The target is an Htaa domain-containing protein from Actinomycetes, and the sequence shown may be a single domain of it. Its binding site is made mostly of loops, with contributions from helices and a strand.

Target sequence: MAEQDDVVDETGGPGLRWAIKRSFVDYVLRMPDGRAGAGEGAHPLEGGEIRYEAGEPREVDGALVLPFRGDVRFAGHFGMLYVRIADPEVTIRDGKAELTIADPYLKSEERTRLVTFTAVPLDAGPGESAWSASDVVLAPEGVELFNDVYQAGEPFEPLEIRVPAP

Starting design, a 75-residue minibinder: SKYFKMLISVLSRLNYVQETGIPEISGLKSMIKEAEEIYRAVEKETGLDDFSKKFLLQVAKKIKREAEAILKALQ

Predicted structure:
């Protein structure tokens, strides 16, 4: 918080906390030319999770839309491997959720559905709403991002969401 | 490791065709043949981890598919 100038607890702030897929991240980081980076509102946490900063929740046609900020990129294999997961947006309807991301190649305003999950409500502090998911799986639209190495339904890491209450 | 460099070589030639729009039929056929040879070699390779093997197989298939699409458009 702004009143604590010495240390910011990145784990404690609002956002989407997600390690994405640990086996993939480990694979990238073990490559001789592997690179990973996070910025623009994405904060690496201890233990391999990333926190994407929360934007303002909104309701659209009976769905809760939770925007997040941050740009996470993985690269390697002489440029043949490139995965960008940026500015995730979670849409929850009747407990079912999907996470979309900005165009990985910055060529359009279209979003790509990356994963789907069940959003399980959590107890949150005053003024906040929170969810967790343990059934995060790759959507068909996300298969090409990972060079078809994973198929639709491939398990991804659990995630947690904490946002200001609408 | 050697498979990644072999595929980069073929991919670079395919990218050149895609960027310039200057197709060469014999070059495209050569790229397809090379991608197929790399695919078969990777299939038999026992020293690759699972992700690397799947990645290499998919890149080879993509190169072949894209080169074939360009060839079909020329014929």
């Amino acid at each position: 918080m702004a009143e604590q100038d010495d240390v910011v607890d990145e784990t404690g702030g609002p956002g989407l906390r997600w390690a994405i897929k640990r086996s993939f991240v480990d694979y990238v980081l073990r490559m001789p030319d592997g690179r990973a980076g996070a910025g623009e509102g994405a904060h690496p946490l201890e233990g391999g999770e990333i926190r994407y900063e929360a934007g303002e929740p909104r309701e659209v046609d009976g769905a809760l839309v939770l925007p997040f900020r941050g740009d996470v990129r993985f690269a390697g294999h002489f440029g043949m491997l490139y995965v960008r997961i940026a500015d995730p947006e979670v849409t929850i309807r009747d407990g079912k959720a999907e996470l979309t991301i900005a165009d990985p190649y910055l060529k359009s305003e279209e979003r790509t559905r990356l994963v789907t999950f069940t959003a399980v409500p959590l107890d949150a502090g005053p003024g906040e709403s929170a969810w967790s998911a343990s059934d995060v799986v790759l959507a068909p639209e996300g298969v090409e991002l990972f060079n078809d190495v994973y198929q639709a339904g491939e398990p991804f890491e659990p995630l947690e969401i904490r946002v200001p209450a609408p | 490791s050697k498979y990644f460099k072999m595929l980069i070589s073929v991919l670079s030639r395919l990218n050149y065709v895609q960027e310039t729009g200057i197709p060469e039929i014999s070059g495209l056929k050569s790229m397809i043949k090379e991608a197929e040879e790399i695919y078969r070699a990777v299939e038999k390779e026992t020293g690759l981890d699972d992700f690397s093997k799947k990645f290499l197989l998919q890149v080879a298939k993509k190169i072949k598919r894209e080169a074939e699409a360009i060839l079909k458009a020329l014929q």

On the target, the site comprises loop residues His77, Phe78, Met80 and Asn147 to Tyr150, helical residues Phe24, Tyr27 and Glu144, and strand residue Leu81. All structures and effects on binding here are computed, not measured.

## Variant 1: Leu11Val

Given Leu11Val in helix 1, the binder is predicted to bind worse than the starting design. The edit shortens a hydrophobic side chain, but neither design can be placed reliably on the target, so contacts cannot explain the loss.

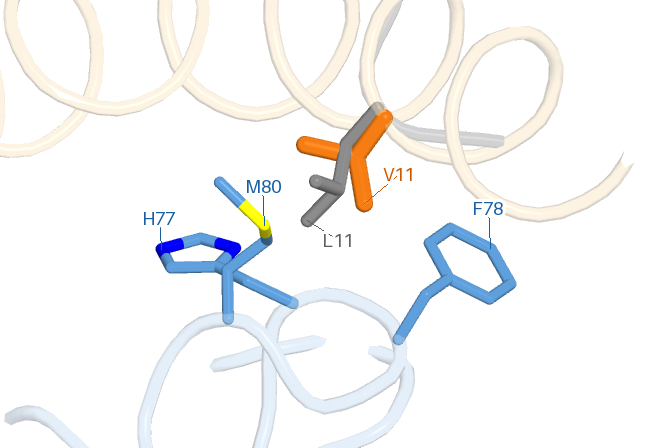
Leu11Val, with the old binder laid onto the new pose, showing the old side chain in gray, the new in orange, and target His77, Phe78 and Met80 in blue. Dashes in these pictures mark polar contacts in a single prediction; the text follows the consensus of the predictions, so the two can differ.

## Variant 2: Phe4Leu

By the model's reckoning, the Phe4Leu variant is a weaker binder than the starting design. Helix 1 loses an aromatic ring, but the binding arrangement remains too uncertain to say what that ring touches.

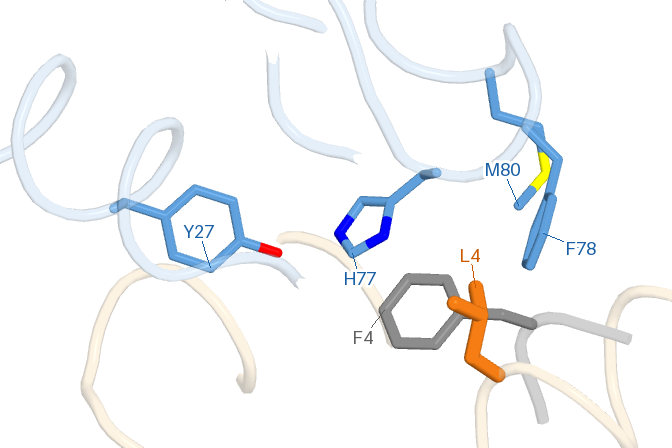
Phe4Leu with target Tyr27, His77, Phe78 and Met80.

## Variant 3: Val17Ile

The Val17Ile variant, set against the starting design, is predicted to be an equivalent binder. Adding one carbon in helix 1 leaves the binder's placement unresolved, and the edit is not kept.

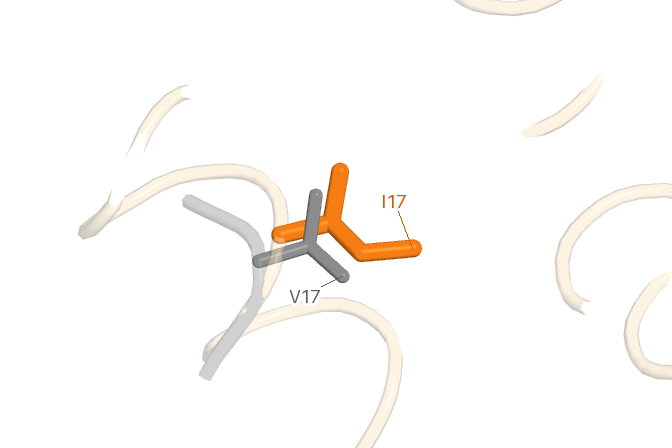
Val17Ile, with no target residue close enough to draw.

## Variant 4: Asp49Ala, Phe51Met, Ser52Phe

The complex carrying Asp49Ala, Phe51Met and Ser52Phe is modelled as less tight than the starting one. The edits remove a loop charge and move an aromatic ring one position along helix 3. No dependable contacts explain the loss, and no single edit can be blamed.

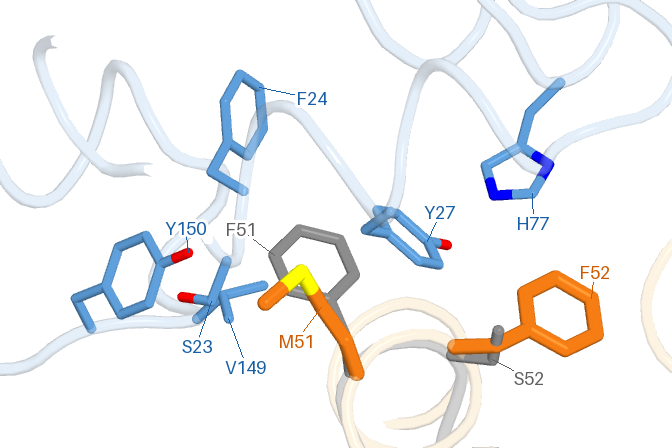
Phe51Met and Ser52Phe with target Phe24, Tyr27, His77, Val149 and Tyr150.

## Variant 5: Phe55Pro

If the binder is given Phe55Pro, it is expected to bind worse than the starting design. No contacts can be assigned, though proline both removes a large hydrophobic surface and may distort helix 3.

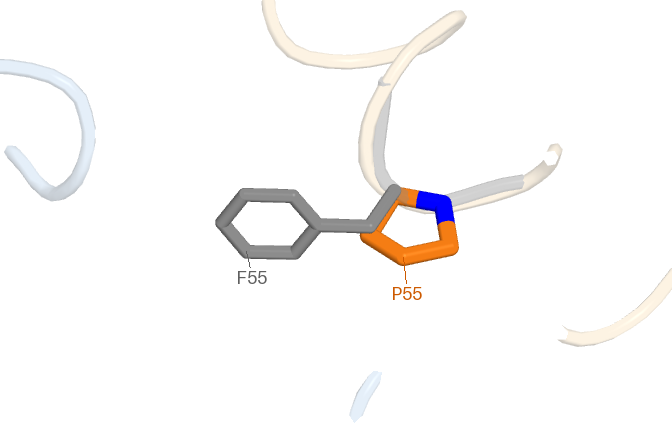
Phe55Pro, with the old binder laid onto the new pose and no target residue close enough to draw.

## Variant 6: Phe55Met

The model rates the Phe55Met variant a weaker binder than the starting design, which remains the best design so far. Placement is again uncertain. Methionine suits helices, so this loss suggests that the ring itself matters.

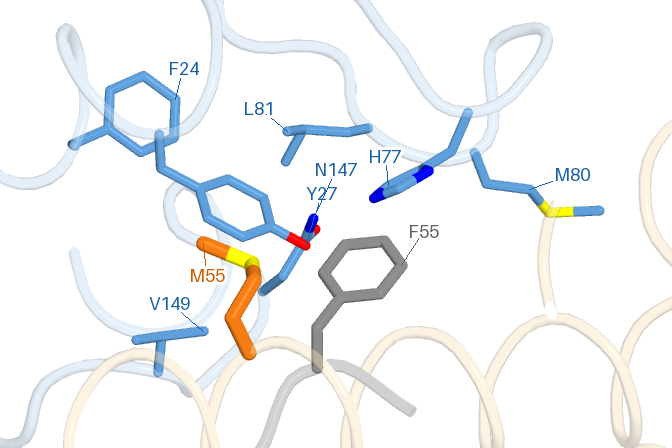
Phe55Met with target His77, Met80, Leu81, Asn147 and Val149.

## Variant 7: Gln58Glu

Set against the starting design, the Gln58Glu variant is a stronger predicted binder and is carried forward. The binder now takes a defined position, with Glu58 of helix 3 resting against target Asp148. Two nearby negative charges should repel, so this contact does not explain the gain.

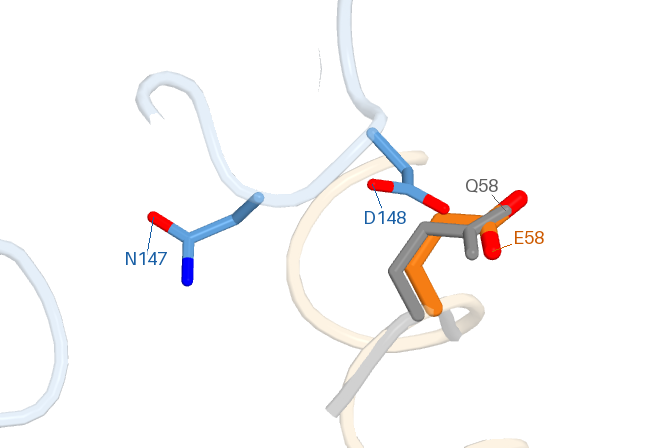
Gln58Glu with target Asn147 and Asp148.

## Variant 8: Ile8Gly

With Ile8Gly, the complex is computed to be far tighter than with the best design so far, and the edit is kept. Ile8 in helix 1 lies against target Phe78 and Met80, whereas glycine only grazes Met80. A gain despite reduced contact suggests that the branched isoleucine crowds this target loop.

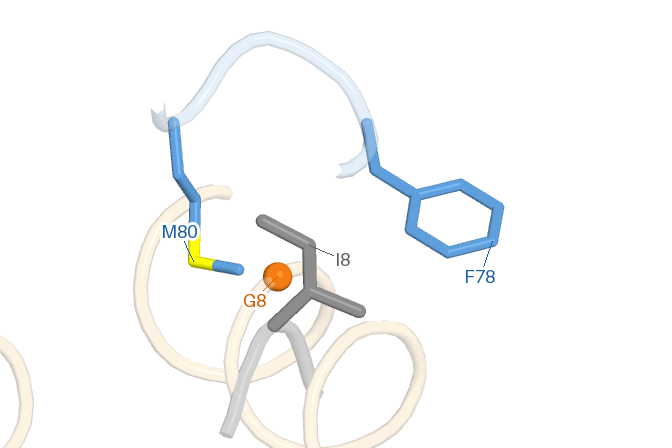
Ile8Gly with target Phe78 and Met80.

## Variant 9: Leu11Val

Given Leu11Val, now alongside Gly8 and Glu58, the binder is predicted to bind far worse than the best design so far. Leu11 contacts target Met80, but with valine the binder no longer docks reliably. Shortening side chains at both 8 and 11, one helical turn apart, may leave too little surface against Met80.

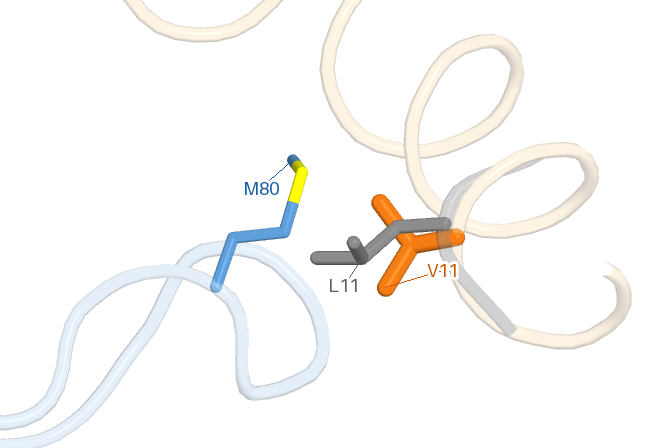
Leu11Val with target Met80, the variant laid onto the earlier design's pose.

## Variant 10: Gly8Ala, Leu11Val, Glu58Gln

By the model's reckoning, the variant combining Gly8Ala, Leu11Val and Glu58Gln is a stronger binder than the best design so far. All three edits are carried forward. Ala8 reaches target Phe78 and Met80, Val11 retains leucine's contact with Met80, and Gln58 meets target Asp148 without the like charge. Alanine's methyl group and preference for helices may make valine tolerable, but the individual effects are not separated.

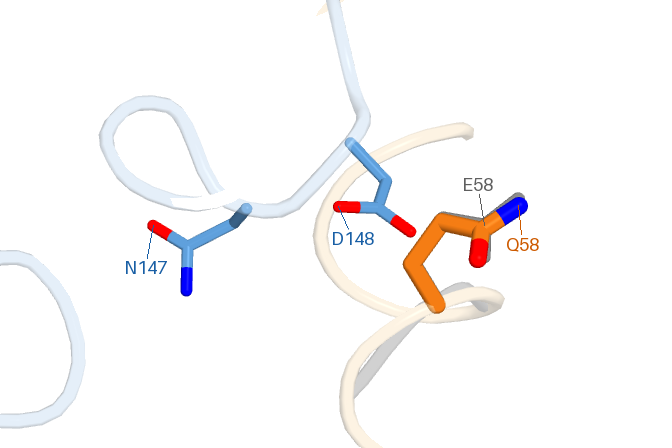
Glu58Gln with target Asn147 and Asp148.

## Variant 11: Phe4Asp, Leu7Arg, Phe55Ile

The variant with Phe4Asp, Leu7Arg and Phe55Ile, set against the best design so far, is a far weaker predicted binder. Beforehand, Phe4 contacts target His77, Phe78 and Met80, Leu7 meets Met80, and Phe55 spans target His77, Met80, Leu81, Asn147 and Val149. Afterwards the binder has no settled position. Charges facing a largely nonpolar patch and the loss of two rings could each contribute.

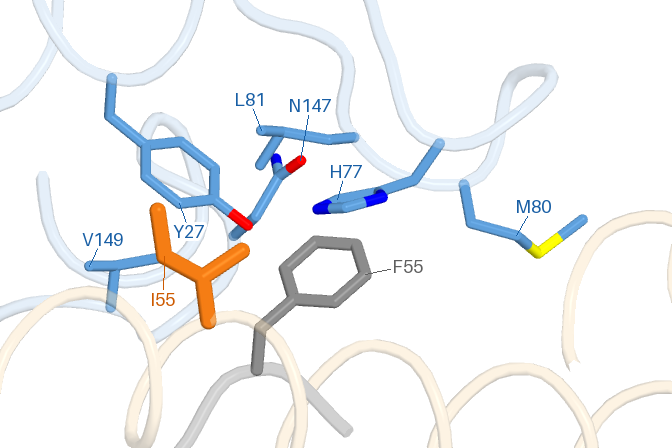
Phe55Ile with target Tyr27, His77, Met80, Leu81, Asn147 and Val149.

## Variant 12: Phe55Asn, Gln58Asn, Val59Trp

With Phe55Asn, Gln58Asn and Val59Trp in helix 3, the modelled complex is far less tight than with the best design so far. Asn55 hydrogen-bonds to target Asn147 and still meets Val149, but lacks phenylalanine's reach to His77, Met80 and Leu81. Asn58 trades packing against target Asp148 for hydrogen bonds to the backbone of Asn147 and Asp148. Where Val59 only brushes target Met80 and Asn147, Trp59 lies against both and hydrogen-bonds to the Met80 backbone.

Elsewhere, binder Lys62 gains a hydrogen bond to target Asn147, while binder Leu7 and Phe51 lose target Met80 and Leu81, respectively. The added hydrogen bonds apparently cannot replace the hydrophobic packing, perhaps because polar groups must shed water to form them.

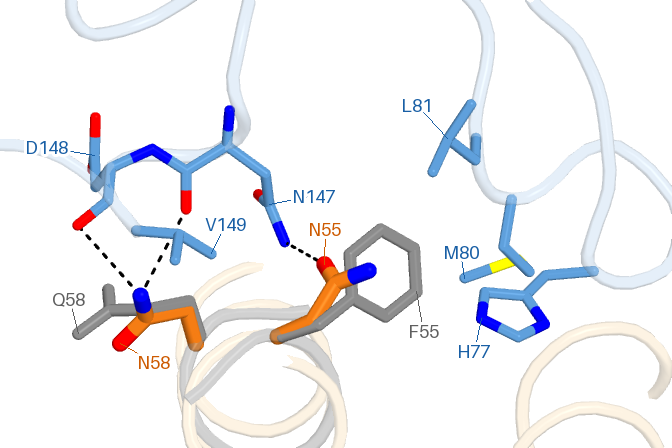
Phe55Asn and Gln58Asn with target His77, Met80, Leu81, Asn147, Asp148 and Val149.

## Variant 13: Ile63Thr

If the binder is given Ile63Thr, it is expected to bind better than the best design so far, and the edit is kept. This helix 3 position becomes smaller and more polar. Neither side chain touches the target consistently, so contacts leave the gain unexplained.

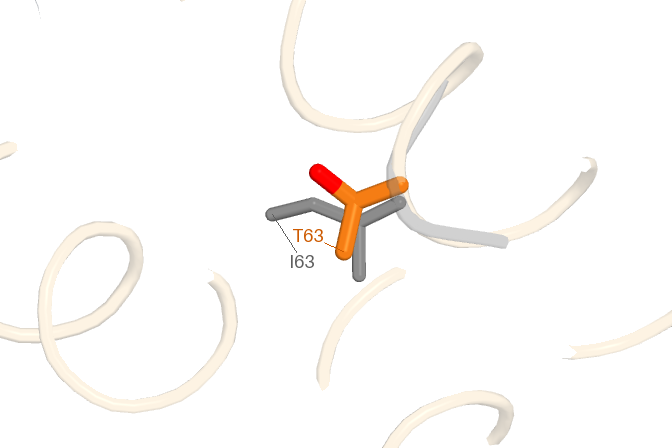
Ile63Thr, with no target residue close enough to draw.

## Variant 14: Met6Leu, Ser12Gly, Gln58Glu

The model rates the variant with Met6Leu, Ser12Gly and Gln58Glu about as good a binder as the best design so far, and it is not kept. Positions 6 and 12 in helix 1 make no lasting target contact before or after. Glu58, like glutamine, lies against target Asp148, and any cost of its charge may be small or offset by the other edits.

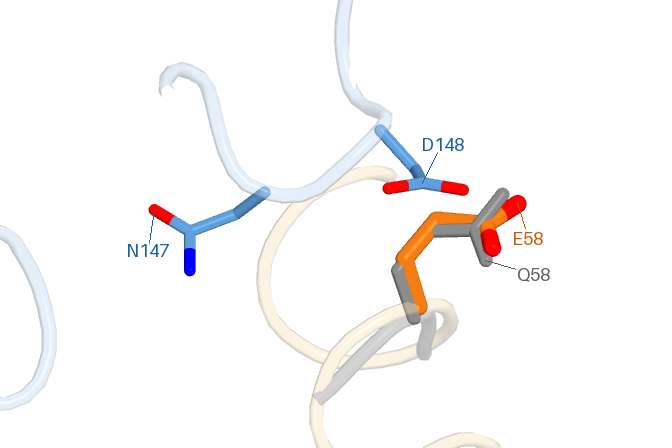
Gln58Glu with target Asn147 and Asp148.

## Variant 15: Asp49Leu

Set against the best design so far, the Asp49Leu variant is predicted to be an equivalent binder and is not kept. In the binder's loop, Asp49 only skims target Tyr27, while leucine rests against it. Binder Phe51 meanwhile loses target Leu81, so the two changes may cancel.

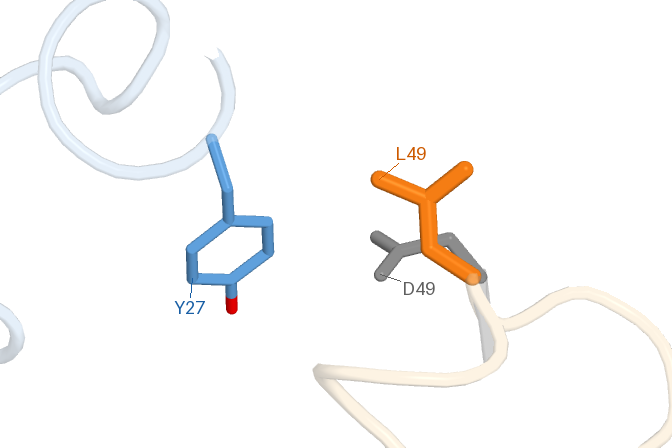
Asp49Leu with target Tyr27.

## The final design

Variant 13 is the best overall and is predicted to bind far better than the starting design. Its net edits are Ile8Ala, Leu11Val and Ile63Thr.

Final sequence: SKYFKMLASVVSRLNYVQETGIPEISGLKSMIKEAEEIYRAVEKETGLDDFSKKFLLQVAKKTKREAEAILKALQ

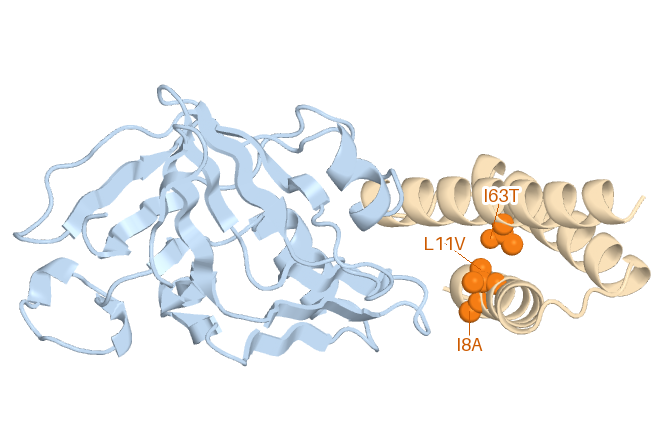
The final complex, with the target pale blue, the binder pale orange, and the side chains that differ from the start as orange spheres.

## What the target wants

The predictions favor a largely hydrophobic face built from two helices. On helix 1, Phe4, Leu7, Ala8 and Val11 gather around target Met80, while Phe4, Lys5 and Ala8 meet target Phe78. Position 4 favors phenylalanine over leucine, and position 8 a small side chain. Valine at 11 fares well only in the combination that includes Ala8.

On helix 3, the predictions favor keeping both aromatic rings. Phe55 bridges the target loops bearing Met80 and Val149, and every variant replacing it fares worse. Phe51, never edited alone, contacts target Phe24, Tyr27, Leu81, Val149 and Tyr150. Around them, Ser52 hydrogen-bonds to target Tyr27, Val59 meets target Asn147, and Lys62 forms a salt bridge with target Glu144. Position 58, beside target Asp148, accepts glutamine or glutamate.

The modelled results argue against isoleucine at 8 and against pairing Gly8 with Val11. On the evidence of combined edits, they also disfavor charges at 4 and 7, and trading the ring at 55 for hydrogen bonds.